Antibody substitutions at a strand and its neighbouring helices in UspA3

This site on the bacterial protein UspA3 posed a problem of mixed chemistry. A short strand and the adjoining loop offered backbone groups, a histidine and hydrophobic side chains, while nearby helices carried acids and lysines. An antibody had to cover the greasy surface while compensating polar groups for the water they lost. All structures here were computed, and changes in binding were judged by prediction rather than measured in the lab.

Target sequence: MKILVGYRGVDVGKDLLEIALMHAKAFNGEVLVVTSMMGGERTEQPRIEDAEKNLKDAKQYFDENGITAHSHLLVRGVEAGEDIIDFAKEKQVDEIIIGVKSRSKVGKLLFGSTAQAIILRAPCPVVTVR

Starting antibody Fv: VH: QITLKESGPTLVKPTQTLTLTCTFSGFSLSTSGVEVSWIRQPPGKALEWLASISNNYPNKNNPSLKSRLTVTKDTSKNQVVLTMTNMDPVDTATYYCARPYSGNINEATDPVWGQGTLVTVSS VL: DIQMTQSPSSLSTSVGDRVTITCRASQGIYRFLAWYQQKPGKAPKLLIYAASNLQSGVASRFSGSGSGTDFTFTISSLQPEDVATYFCQQYLYYPRTFGQGTKLEIK

Computed backbone of the complex, before any changes:
């Protein structure tokens, strides 16, 4: 089983990594920890450096727990949601795990545009973590 | 094994339209995340990226040539076609198609280039 | 557009010598820098990706370093088969851009 984790950093991502670890152990799976950034003039070098550090730390988390994991920093000139969907197809992943922020307005749950794209158009089951 | 081969005319006259076909094997553009690029090299000069095409994204064209370039695909034939209008002697170059290096910093995509085809623009 | 400036434009040296080629980007490109080898009449071959990572199947005498705007390519001990033109390429921004090339010859 191949699990893709859409990862953005330590302060939002710890629950994601714990769920991915649990699923990988249960299914003898491997984990792809993925960060997608659009690139170009809107992407600053310090943000890229932070992303690479966060991915390294996430890979180390799985290594310490005996789970095969690979980190991927994608800077391919596309929106993050689309990039995650495409990478999931490229790697033929069985599951995508993403964090979502929900914010109630007039009693509705709202997802960010990245999460919404993935939930609606992923090529596989999506696990959302709050 | 992955291969790409360029085909088309080797001589065109100024103002004519160039059409080059890239025929590839060992991969498919129907596969998500796969991209084919056109790159040219004038004799003795630097490589110049022209355009890229993939399954799911809008084509990316070099803005310096934007109005002259069209890239299309026929996924069932494993072909990508470059069309370049209003050719000029300065467009004389070897034209390559390639499956390029990806934007994944942690994994090299095995880049594969065609052998190239020299296109001469002359009266 | 990102300009990629290589130095030197040509180099002639002896078998066994250390070769150093530099590449400067007009804006920061972090580590999104590749080095290619091109022999006469052939398509470019990727040697180094992400500034410092050796492509699979490439000899260990080739190496790269740098981040940001300043990058270095090194051949630790020149071999006869290394006669070629070498190019850097940035792949963070569109359009993708290449250095002018460094022609390497053996005396």
């Amino acid at each position: 089983m191949k699990i893709l984790v859409g990862y953005r950093g330590v302060d939002v991502g710890k629950d994601l990594l714990e769920i991915a670890l649990m699923h990988a152990k249960a299914f003898n799976g491997e984990v792809l920890v993925v960060t997608s950034m659009m690139g170009g003039e809107r992407t600053e070098q310090p943000r890229i450096e932070d992303a690479e550090k966060n991915l390294k730390d996430a890979k180390q988390y799985f290594d310490e727990n005996g789970i095969t994991a690979h980190s991927h920093l994608l800077v391919r000139g596309v929106e993050a949601g689309e990039d995650i969907i495409d990478f999931a197809k490229e790697k033929q992943v069985d599951e995508i795990i993403i964090g979502v922020k929900s914010r109630s307005k007039v009693g509705k749950l709202l997802f960010g545009s990245t999460a919404q794209a993935i939930i609606l158009r992923a090529p596989c089951p999506v696990v959302t973590v709050r | 094994q992955i291969t790409l081969k360029e085909s088309g005319p080797t001589l065109v006259k100024p103002t004519q339209t160039l059409t080059l076909t890239c025929t590839f094997s060992g991969f498919s553009l129907s596969t998500s995340g796969v991209e084919v690029s056109w790159i040219r090299q004038p004799p003795g000069k630097a490589l110049e990226w022209l355009a890229s095409i993939s399954n799911n994204y809008p084509n990316k064209n070099n803005p310096s040539l934007k109005s002259r370039l069209t890239v299309t695909k026929d996924t069932s034939k494993n072909q990508v076609v470059l069309t370049m209008t209003n050719m000029d002697p300065v467009d004389t170059a070897t034209y390559y198609c390639a499956r390029p290096y990806s934007g994944n910093i942690n994994e090299a995509t095995d880049p594969v280039w065609g052998q190239g085809t020299l296109v001469t623009v002359s009266s | 557009d990102i300009q990629m400036t290589q130095s030197p434009s040509s180099l002639s040296t002896s078998v066994g010598d250390r070769v150093t080629i530099t590449c400067r980007a007009s804006q920061g490109i972090y580590r999104f820098l590749a080095w290619y080898q091109q022999k006469p009449g052939k398509a470019p071959k990727l040697l180094i990706y992400a500034a410092s990572n050796l492509q699979s199947g490439v000899a260990s005498r080739f190496s790269g370093s740098g981040s940001g705007t300043d990058f270095t390519f090194t051949i630790s001990s020149l071999q006869p088969e290394d006669v070629a033109t070498y190019f850097c390429q940035q792949y963070l921004y569109y359009p993708r851009t290449f250095g002018q090339g460094t022609k390497l010859e053996i005396k």

Residues are numbered sequentially along each chain, not by an antibody convention. In the starting model, heavy-chain CDR-H3 ran along target Ser71 to Val75, and the other heavy-chain loops gathered around target Asp86. The light chain met the target helix bearing Ile48 and Glu52. Each trial altered the current lead, the best design up to that point, and was compared with it.

Trial 1 changed heavy-chain Glu107 to Ser, which was predicted to be very harmful. This CDR-H3 glutamate had rested against target His72 and formed a salt bridge with target Lys91. With serine, the antibody could not be placed reliably on the target. Serine is shorter and uncharged, so the loss of both reach and charge pairing was a plausible cause.

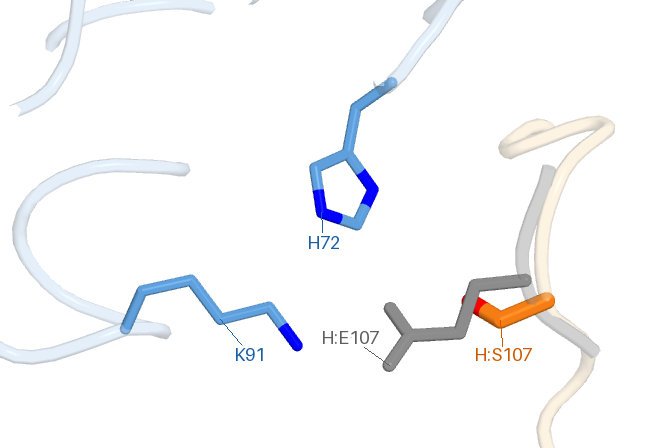
Heavy-chain Glu107 to Ser is shown near target His72 and Lys91, with the old side chain gray, the new one orange and target residues blue. Throughout, dashed lines are the polar contacts of just the one model drawn; the discussion ignores those that don't recur across predictions.

In trial 2, heavy-chain Gly103 to Ala was also predicted to be strongly harmful. The glycine, in CDR-H3, had made a backbone-to-backbone hydrogen bond with target Val75, whereas the variant gave no dependable model of the complex. Alanine has the same backbone bonding groups, so its methyl may have crowded the interface or disfavored a conformation open to glycine.

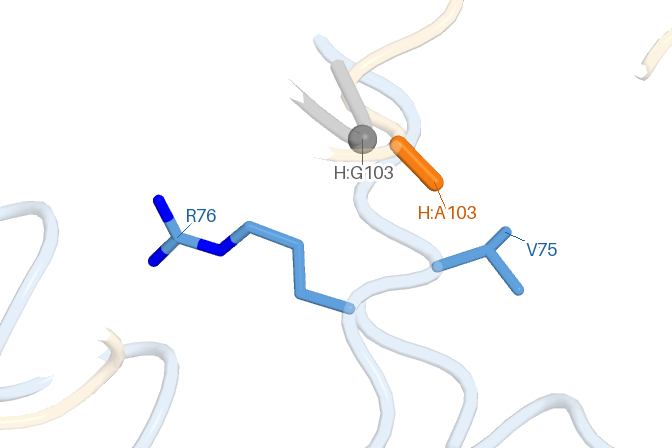
Heavy-chain Gly103 to Ala is shown beside target Val75 and Arg76.

Heavy-chain Asn104 to Asp, in trial 3, was predicted to be harmless but no improvement. Aspartate, similar in shape, kept this CDR-H3 residue's hydrogen bond to target His72 and its packing against target Leu74. It added packing against His72 and a hydrogen bond to the target Leu73 backbone. Meanwhile, heavy-chain Asn106 lost its contacts with those same residues, light-chain Tyr30 left target Gln45, and light-chain Tyr93 engaged target Glu41. Gains and losses may have cancelled, and asparagine stayed.

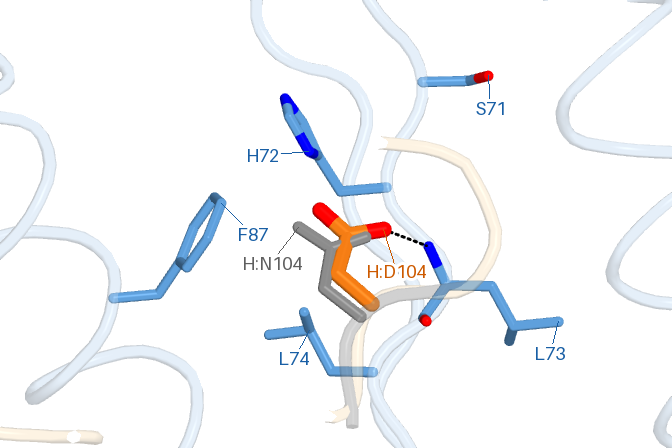
Heavy-chain Asn104 to Asp is shown with target Ser71 through Leu74 and Phe87.

Trial 4 took light-chain Tyr94 to Glu, a substitution predicted to be severely harmful. The CDR-L3 tyrosine had only grazed target Arg76, and although glutamate might seem a natural partner for arginine, no reliable binding arrangement emerged. So faint a contact did not explain so large an effect. Perhaps the ring supported the antibody's own loops.

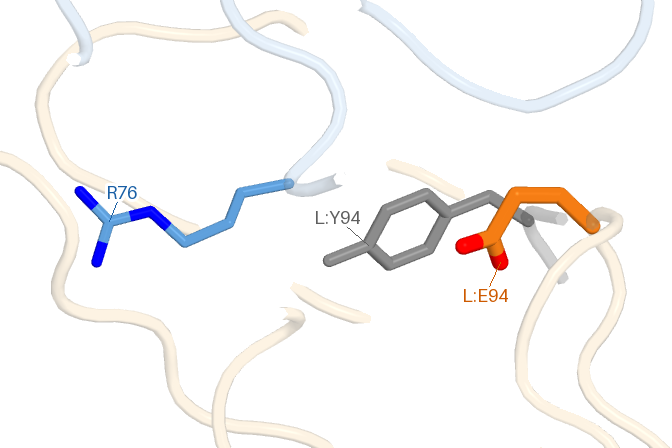
Light-chain Tyr94 to Glu is shown next to target Arg76.

Changing heavy-chain Asn104 to Leu in trial 5 was predicted to be very harmful. The antibody's position became uncertain, leaving no new contacts to interpret. Leucine is close to asparagine in size and could in principle suit target Leu74, but its side chain cannot hydrogen-bond to target His72, which probably mattered more.

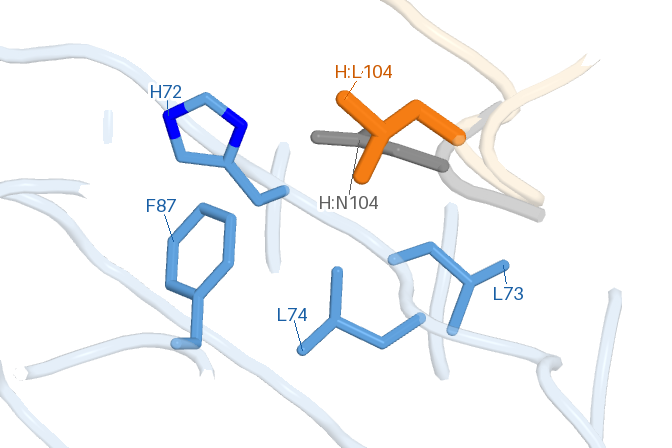
Heavy-chain Asn104 to Leu is shown among target His72, Leu73, Leu74 and Phe87.

Trial 6, heavy-chain Tyr101 to Leu, was predicted to be helpful, and the variant became the current lead. Neither residue held a consistent contact with the target, so the contacts offered no explanation. The smaller side chain may have helped CDR-H3 settle into a suitable shape, though that was only a possibility.

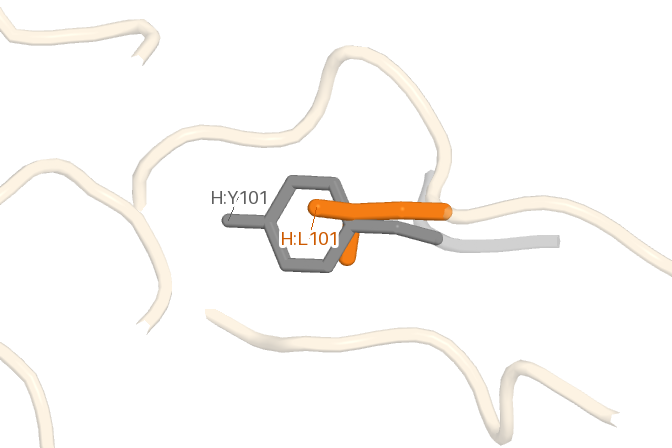
Heavy-chain Tyr101 to Leu is shown with no target residue near enough to draw.

In trial 7, heavy-chain Asn104 to Ile was predicted to be harmful. Isoleucine still lay against target Leu74 and also reached target Arg76 and Phe87, but the hydrogen bond to target His72 was gone. Heavy-chain Asn106 and Glu107 stopped packing against that histidine, and Asn106 lost its bond to the target Leu73 backbone. Extra packing and a new bond from the heavy-chain Gly33 backbone to target Glu90 apparently could not repay these losses. Asparagine was retained.

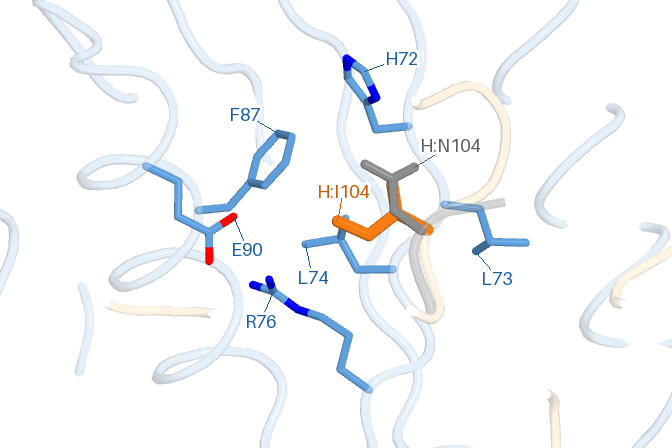
Heavy-chain Asn104 to Ile is shown with target His72, Leu73, Leu74, Arg76, Phe87 and Glu90.

Heavy-chain Ile105 to Leu followed in trial 8 and was predicted to be helpful. Both isomers packed against target Leu73 and paired with it through a backbone hydrogen bond, so the contacts did not distinguish them. Leucine branches one carbon farther from the backbone, which may have eased the fit of CDR-H3 against the strand. It joined heavy-chain Leu101 in the current lead.

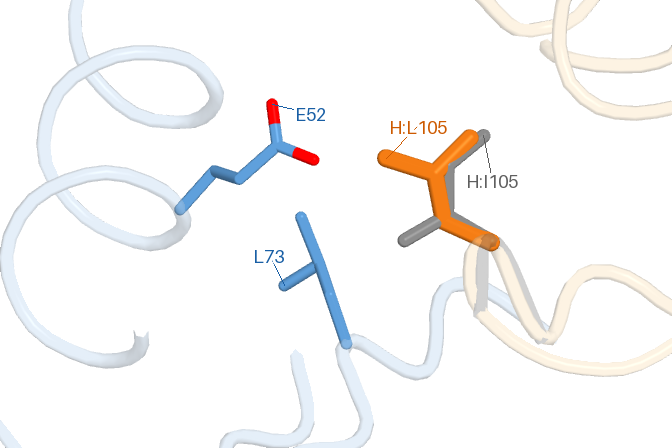
Heavy-chain Ile105 to Leu is shown beside target Glu52 and Leu73.

Trial 9 changed light-chain Tyr93 to Phe and was predicted to be harmless, leaving the design about level. In the current lead, this CDR-L3 tyrosine touched target Gly40, Glu41 and Thr43 and hydrogen-bonded to the Thr43 backbone. Phenylalanine, lacking the hydroxyl, kept only Gly40 and Glu41, while heavy-chain Tyr57 lost contact with target Glu82. The hydroxyl therefore seemed dispensable, but the substitution was not carried forward.

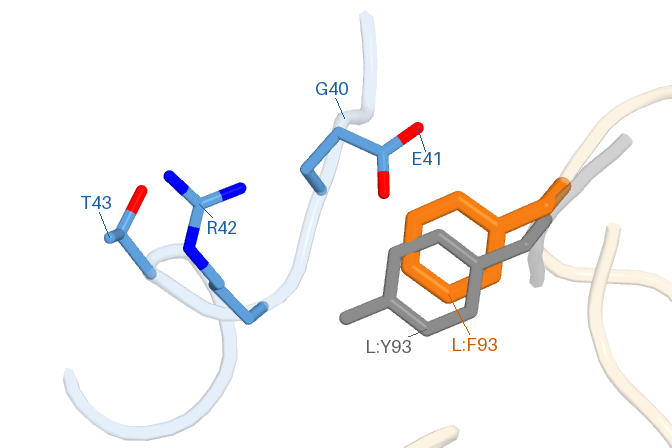
Light-chain Tyr93 to Phe is shown with target Gly40, Glu41, Arg42 and Thr43.

For trial 10, heavy-chain Tyr57 to Ile, the predicted effect was neutral. The CDR-H2 tyrosine had leaned on target Val78 and Glu82. Isoleucine kept only Val78, and heavy-chain Asn56 gained a hydrogen bond to target Asp86. A smaller hydrophobic group may have been enough here, or the new bond may have compensated. The current lead kept tyrosine.

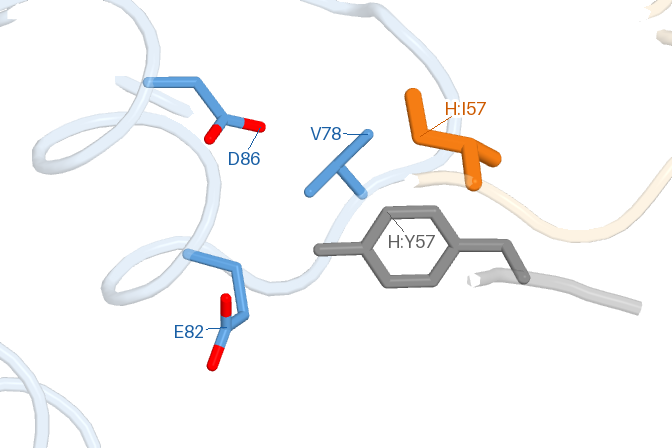
Heavy-chain Tyr57 to Ile is shown near target Val78, Glu82 and Asp86.

Trial 11 took heavy-chain Asn104 to Gln, which was predicted to be strongly harmful. Glutamine still touched target Leu74 but missed the hydrogen bond to target His72. Heavy-chain Leu105 lost both its backbone bond and its packing with target Leu73, and heavy-chain Tyr57 left target Glu82. New hydrogen bonds, from heavy-chain Asn56 to target Asp86 and from the light-chain Ile29 backbone to target Gln45, did not rescue it. The extra methylene probably misplaced the amide and disturbed the strand pairing, and the variant was dropped.

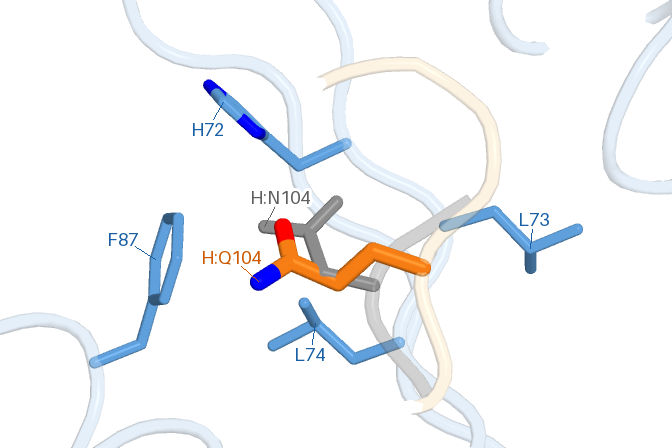
Heavy-chain Asn104 to Gln is shown among target His72, Leu73, Leu74 and Phe87.

In trial 12, heavy-chain Asn106 to Asp was predicted to be harmful and was not kept. This CDR-H3 position still packed against target Ser71 and His72 and bonded to the target Leu73 backbone, but its hydrogen bond to the Ser71 backbone disappeared. Aspartate lacks asparagine's side-chain donor, and it brought a negative charge close to target Glu52. Either change could have contributed.

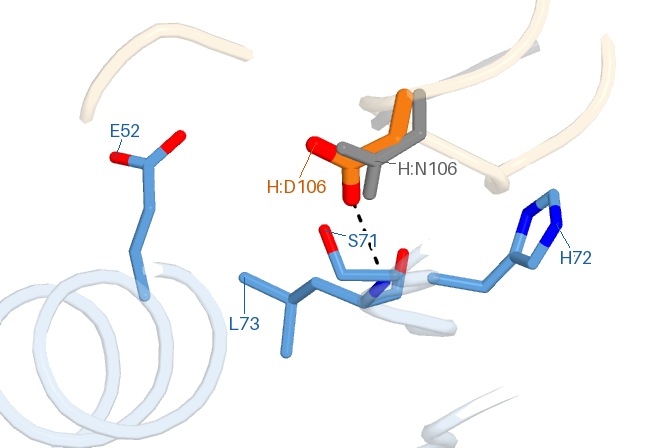
Heavy-chain Asn106 to Asp is shown with target Glu52, Ser71, His72 and Leu73.

Trial 13 repeated heavy-chain Asn104 to Asp, now alongside heavy-chain Leu101 and Leu105, and it was again predicted to be harmless. Aspartate preserved the hydrogen bond to target His72 and the contact with target Leu74, adding packing against the histidine. Length and hydrogen bonding seemed to matter more here than charge. With no gain, the current lead was unchanged.

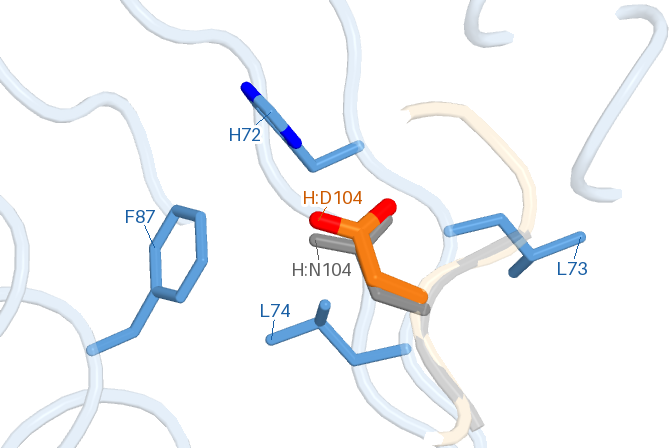
Heavy-chain Asn104 to Asp is shown beside target His72, Leu73, Leu74 and Phe87.

Heavy-chain Lys60 to Ser, in trial 14, was predicted to be helpful and was adopted. The CDR-H2 lysine had just brushed target Gly77, and serine made no lasting target contact. Elsewhere, light-chain Gln27 gained a hydrogen bond to target Arg42, while heavy-chain Tyr57 lost contact with target Glu82. Removing a long, charged side chain from the rim may have let the antibody settle differently, but the local contacts did not establish why.

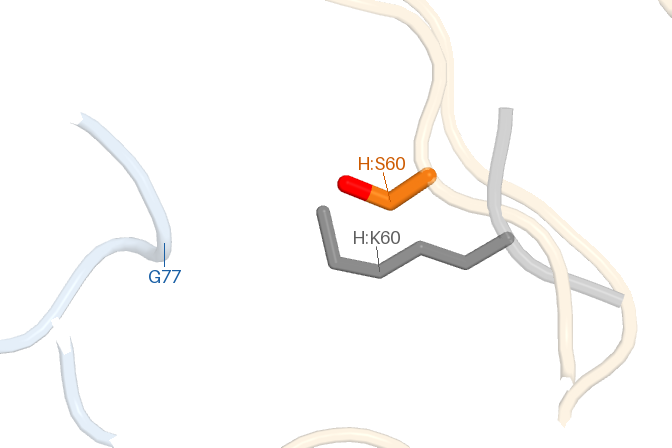
Heavy-chain Lys60 to Ser is shown next to target Gly77.

The best design overall combined heavy-chain Tyr101 to Leu, Ile105 to Leu and Lys60 to Ser. It was predicted to be far better than the start, with a confidently modelled interface.

Final antibody Fv: VH: QITLKESGPTLVKPTQTLTLTCTFSGFSLSTSGVEVSWIRQPPGKALEWLASISNNYPNSNNPSLKSRLTVTKDTSKNQVVLTMTNMDPVDTATYYCARPLSGNLNEATDPVWGQGTLVTVSS VL: DIQMTQSPSSLSTSVGDRVTITCRASQGIYRFLAWYQQKPGKAPKLLIYAASNLQSGVASRFSGSGSGTDFTFTISSLQPEDVATYFCQQYLYYPRTFGQGTKLEIK

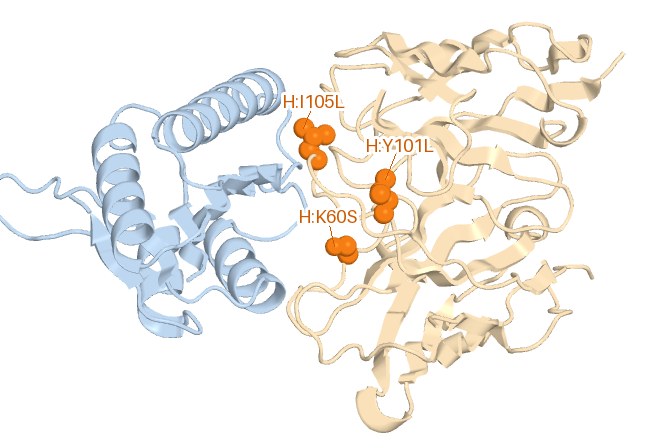
The whole final complex is shown with the target pale blue, the antibody pale orange and side chains that differ from the start as orange spheres.

Taken together, the predictions favored a CDR-H3 paired backbone to backbone with target Leu73 and Val75. On the heavy chain, that meant glycine at 103, a short polar partner for target His72 at 104 (asparagine or aspartate), leucine over isoleucine at 105, neutral asparagine at 106, and glutamate at 107 to reach target Lys91. Leucine at 101 and serine at 60 were preferred without steady target contact, while 57 accepted either tyrosine or isoleucine against target Val78.

On the light chain, the predictions accepted tyrosine or phenylalanine at 93 and favored keeping Tyr94, which lay against target Arg76 and Gly77 in the final model. Light-chain Tyr30 and Arg31 engaged target Glu52, and light-chain Phe32 and Leu92 covered target Val75, although none of these was varied. The predictions argued against added bulk at heavy-chain 103, hydrophobic or longer side chains at heavy-chain 104, a short neutral residue at heavy-chain 107, and acids at heavy-chain 106 or light-chain 94.